Client: My target is the dGTPase inhibitor of phage T7: MGRLYSGNLAAFKAATNKLFQLDLAVIYDDWYDAYTRKDCIRLRIEDRSGNLIDTSTFYHHDEDVLFNMCTDWLNHMYDQLKDWK
My starting antibody Fv is: VH: QVQLVQSGAEVKKPGASVKVSCKASGYTFTDYNMHWVRQAPGQGLEWMGYINPRSGRTKYNEKFKGKATMTSDTSASTAYMELSSLRSDDTAVYYCARRAGSGFAADYWGQGTTVTVSS VL: DIVMTQSPSTLSASVGDRVTITCKASQSIQNYVAWYQQKPGKAPKLLISDASKLASGVPSRFSGSGSGTEFTLTISSLQPDDFATYFCQQYLVTPLTFGQGTKLEIK
How does it sit?

Consultant: The structures and outcomes here are all computed, and none is confirmed by experiment. Numbering is sequential along each chain, and binder residues carry VH or VL.

CDR-H2 faces an acidic patch. VH Y50, N52 and S55 hydrogen-bond to target D29 or D30, VH R54 pairs with target D39, and VH R57 with target D30 and E63. VH N33 and K59 bond to the target backbone at D30 and Y28, respectively. VH S102 lies against target W31 and R42, while VL L92 and V93 meet target R42 and R44. This design is our first template.

Client: How would binding shift with VH K59V + VH S102K?

Consultant: It is predicted to weaken sharply, so we keep the template. Valine cannot replace lysine's hydrogen bond to the target Y28 backbone, and VH K102 puts a positive charge where serine bonded to target R42. Either could hurt, but there is no reliable pose to inspect.

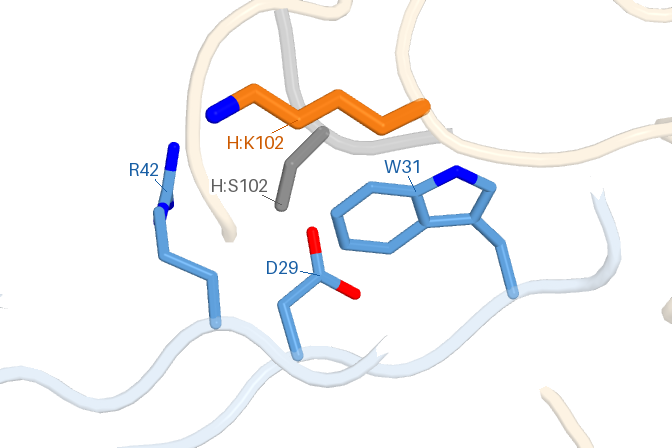
VH S102K with target D29, W31 and R42, showing the old side chain in gray, the new in orange and target residues in blue. Only one of the repeated predictions is pictured each time, with dashes for its possible hydrogen bonds; only those that persist from model to model count as bonds in the text.

Client: If we make VH Y32H + VH A100S + VH S102R + VH G103N, do we lose affinity?

Consultant: No, predicted affinity holds about level, and the template stays. None of the new residues touches the target steadily. The VH S102 contacts disappear, but VH R99 and F104 settle against target W31, which may compensate.

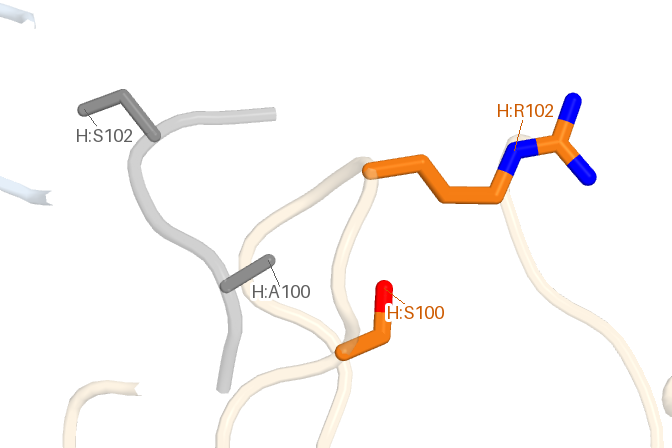
VH S102R and VH A100S, with the old binder overlaid on the new pose and no target residue near enough to draw.

Client: Explain what VH Y50K + VH T58Y + VH S102L + VL L92D does to binding.

Consultant: It severely impairs predicted binding and is dropped. The swaps remove the tyrosine that bonds to target D29 and D30 and the serine that bonds to target R42. Those losses may matter, but with four changes and no trustworthy pose, the cause stays open.

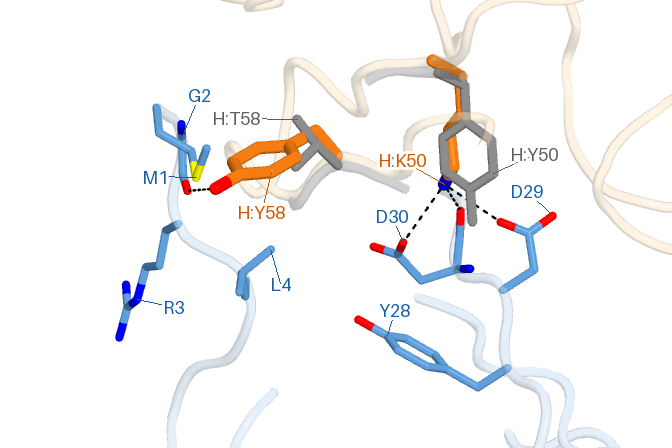
VH Y50K and VH T58Y with target Y28, D29, D30 and the target's N-terminal residues.

Client: Should I expect VH F104L + VL V93S to boost binding?

Consultant: No, a decline is the likelier prediction, so the template stands. VL S93 trades valine's packing against target R44 for hydrogen bonds to target R44 and E46, and VH L104 only grazes target R42. Meanwhile VH S102 loses its packing with target W31 and its bond to target R42, perhaps outweighing the gains.

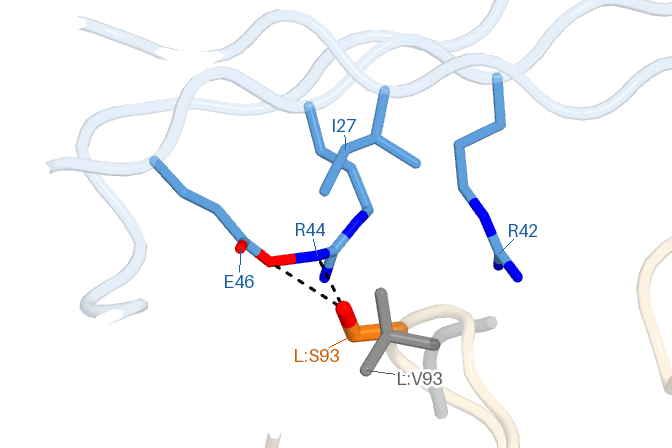
VL V93S with target I27, R42, R44 and E46.

Client: Classify VH F104L + VL V93S + VL T94S as affinity-enhancing, affinity-reducing or neutral.

Consultant: Affinity-enhancing in the predictions, and it becomes the template. VL T94 only brushed target I27 and D29, whereas serine bonds to target D29 through both backbone and side chain. VL S93, I2 and Q27 gather around target R44.

Only VL T94S separates this variant from the previous one, so it earns the credit in this background. Shedding threonine's methyl group may let the loop approach the carboxylate.

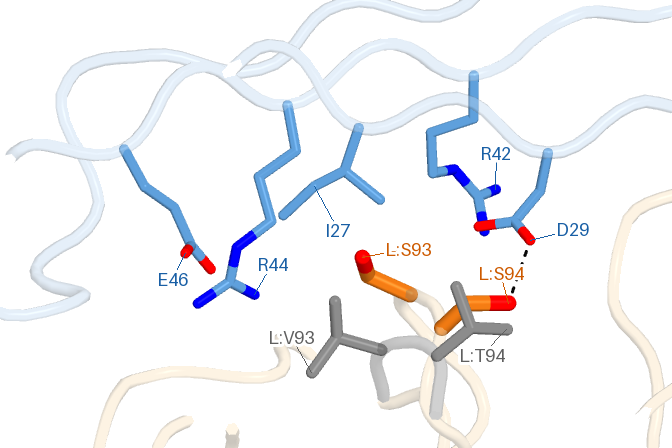
VL V93S and VL T94S with target I27, D29, R42, R44 and E46.

Client: Could VH S55R + VH S102R weaken the interaction?

Consultant: Unlikely; it is predicted to stay similar, and the template is unchanged. Both serines made only glancing contact. VH R55 now forms salt bridges with target D39 and E63, and VH R102 with target D33. However, VL I2 and Y32 lose their packing against target R44 and R42, which may cancel the benefit.

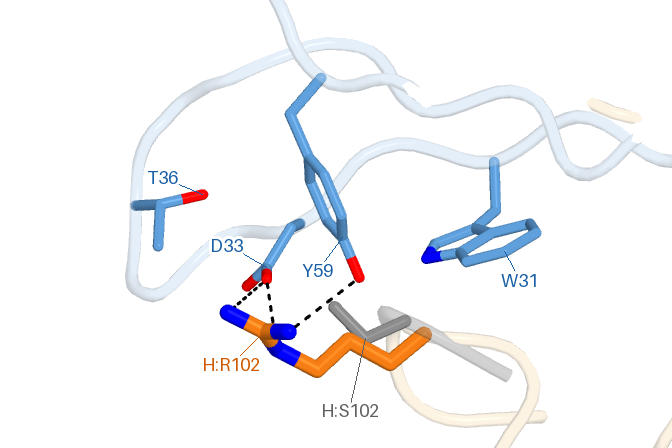
VH S102R with target W31, D33, T36 and Y59.

Client: How would binding shift with VH S55R + VH A100N + VL V33L + VL Y91H?

Consultant: It is predicted to strengthen, and all four swaps enter the template. VH R55 again bridges target D39 and E63. VL H91 bonds through its backbone to target R42, which tyrosine hardly reached. VH N100 and VL L33 make no steady contact, but VH R99 gains contacts with target W31 and Y32. Arginine suits the acidic patch, yet the same bridges appeared in a neutral variant, so it cannot take sole credit.

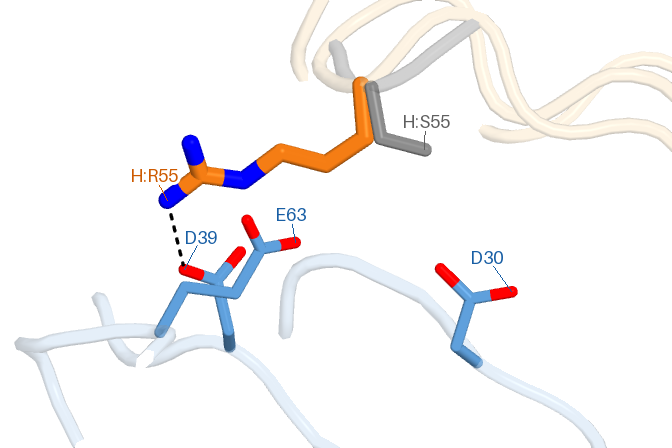
VH S55R with target D30, D39 and E63.

Client: If we make VH G56D + VH S102R, do we lose affinity?

Consultant: No, modelled affinity is about the same, and neither swap is adopted. VH D56 just reaches target R3, where glycine had no contact. VH R102 rests against target Y35, as serine did, and adds a salt bridge to target D33. Exposed charge pairs often gain little over contact with water, which may apply here.

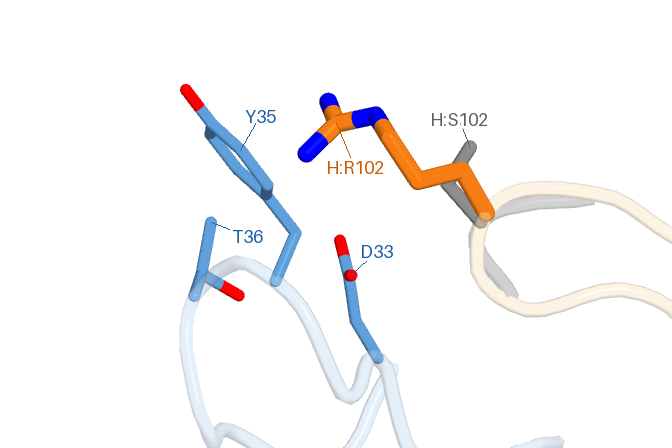
VH S102R with target D33, Y35 and T36.

Client: Explain what VH K59Y + VH L104V does to binding.

Consultant: It greatly impairs modelled binding, so the template stays. VH Y59 loses lysine's bond to the target Y28 backbone, the shorter VH V104 loses leucine's packing against target D29 and W31, and the pose moves. Both variants replacing VH K59 fare badly, suggesting that its bond matters, though neither isolates it.

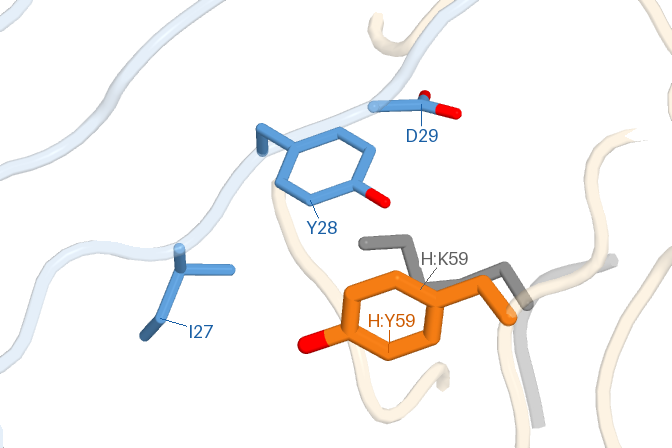
VH K59Y with target I27, Y28 and D29.

Client: Should I expect VH M34I + VH S102R to boost binding?

Consultant: No, expect essentially no change, and we keep the template. VH position 34 has no steady target contact with either side chain. VH R102 simply takes over serine's contact with target Y35, this time not even steadily.

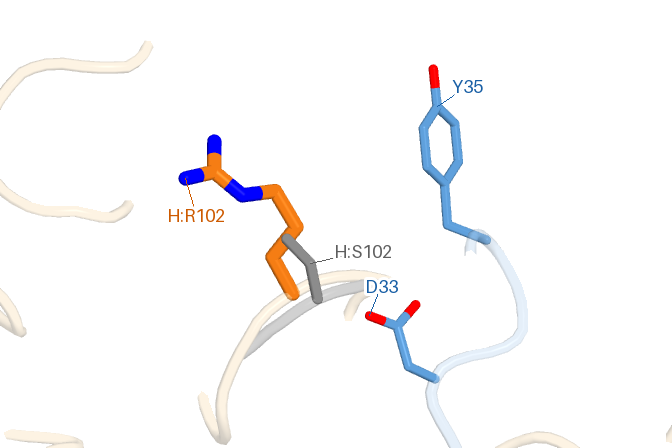
VH S102R with target D33 and Y35.

Client: Classify VH N33F + VL L92Y as affinity-enhancing, affinity-reducing or neutral.

Consultant: Strongly affinity-reducing, as computed, and it is set aside. Phenylalanine cannot reproduce the hydrogen bond from VH N33 to the target D30 backbone. VL L92 bonded to target R42 through its backbone, which tyrosine could also do in principle. The rings may crowd the interface, but no dependable pose emerges to show it.

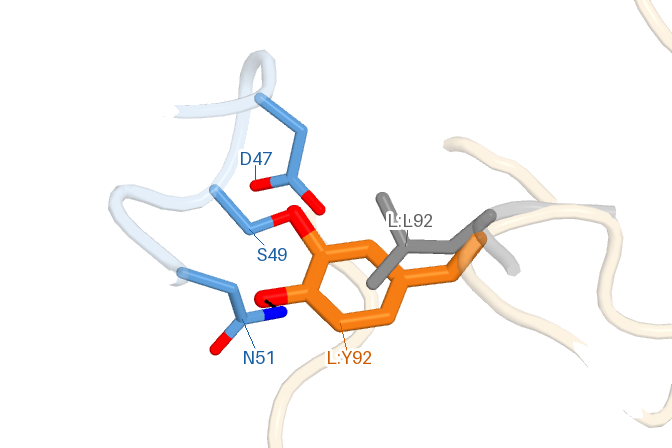
VL L92Y with target D47, S49 and N51, the old binder overlaid on the new pose.

Client: Could VH R55Y + VH G101M + VH L104Y weaken the interaction?

Consultant: Yes, a large weakening is predicted, so the template holds. VH Y55 still touches target D39 and E63 but cannot form salt bridges. VH M101 lies against target A34 and Y35 and gives up glycine's backbone bond to target A34. VH Y104 stays on target W31 and adds a hydrogen bond. The new contacts apparently fail to repay the lost charge pairing or loop flexibility.

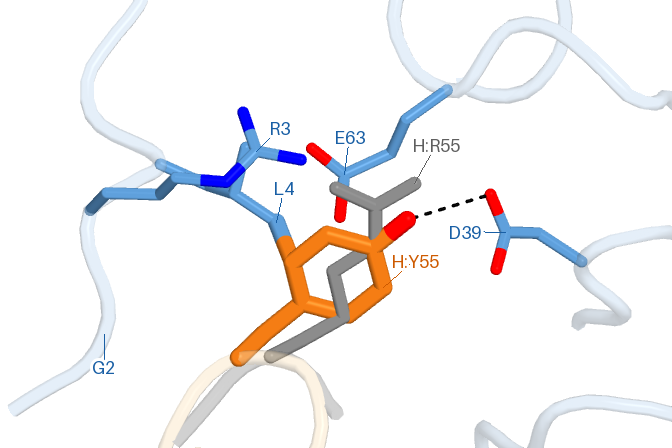
VH R55Y with target G2, R3, L4, D39 and E63.

Client: How would binding shift with VH Y32H + VH R99L + VH S102R + VH A106L?

Consultant: It is predicted to strengthen slightly, making this the template. VH L99 keeps arginine's packing against target W31 but loses its bond to the target Y32 backbone. VH R102 stays against target Y35, VH H32 and L106 make no steady contact, and VH Y50 gains a bond to target D30. Leucine may suit the tryptophan's nonpolar face, but its share is unknown.

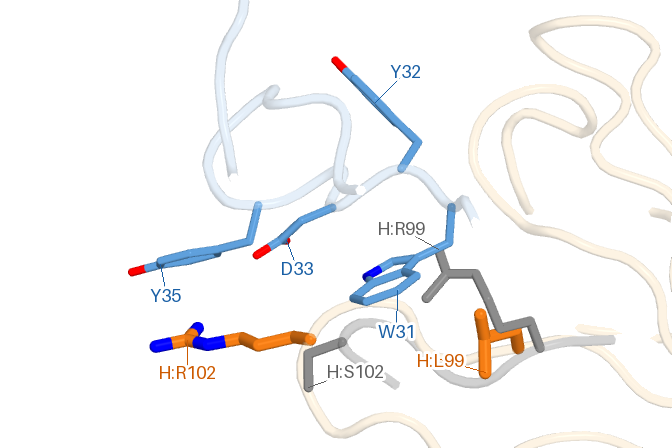
VH S102R and VH R99L with target W31, Y32, D33 and Y35.

Client: If we make VH G103H + VL I29V, do we lose affinity?

Consultant: No, we gain a little predicted affinity, and both swaps are kept. Neither position has a steady target contact before or after. VL S93 gains a hydrogen bond to target R44, so the effect may be indirect, but the contacts don't show how.

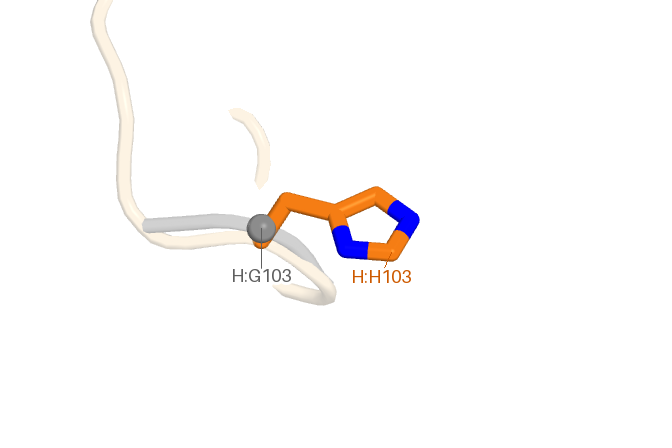
VH G103H, with no target residue near enough to draw.

Client: Which design comes out best overall?

Consultant: This latest template, predicted to bind far better than the start, with a confidently modelled interface. It carries VH Y32H + S55R + R99L + A100N + S102R + G103H + F104L + A106L and VL I29V + V33L + Y91H + V93S + T94S.
Its sequence is: VH: QVQLVQSGAEVKKPGASVKVSCKASGYTFTDHNMHWVRQAPGQGLEWMGYINPRRGRTKYNEKFKGKATMTSDTSASTAYMELSSLRSDDTAVYYCARLNGRHLALDYWGQGTTVTVSS VL: DIVMTQSPSTLSASVGDRVTITCKASQSVQNYLAWYQQKPGKAPKLLISDASKLASGVPSRFSGSGSGTEFTLTISSLQPDDFATYFCQQHLSSPLTFGQGTKLEIK

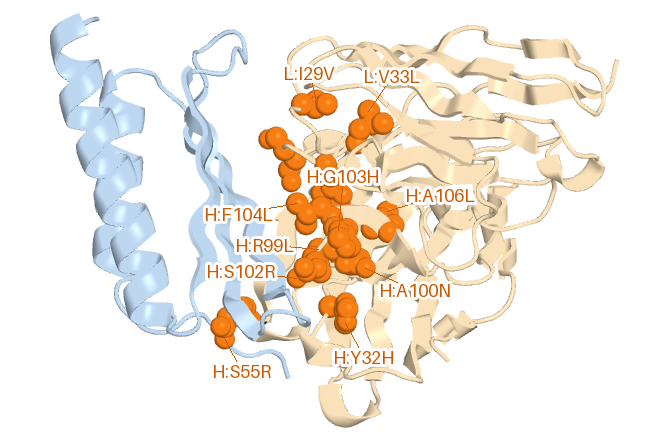
The final complex, with the target in pale blue, the binder in pale orange and side chains that differ from the start as orange spheres.

Client: What does this target want from a binder?

Consultant: The predictions favor hydrogen bonds along target Y28 to D30, supplied by VH N33, Y50, N52 and K59 and by serine at VL 94, the best-supported single swap. They favor arginines at VH 54, 55 and 57 facing target D30, D39 and E63. Leucines at VH 99 and 104 cover target W31, with glycine retained at VH 101. Target R42 takes backbone bonds from VL 91 and 92, and target R44 a hydrogen bond from serine at VL 93.

Extra charge does not always help: variants with VH R102 are mostly neutral. The predictions disfavor variants that replace VH Y50 or K59, put aromatic rings at VH 33 and VL 92, or combine losing VH R55 with added bulk at VH 101 and 104. Those warnings all come from combined swaps, so they mark positions to treat cautiously without blaming any one of them.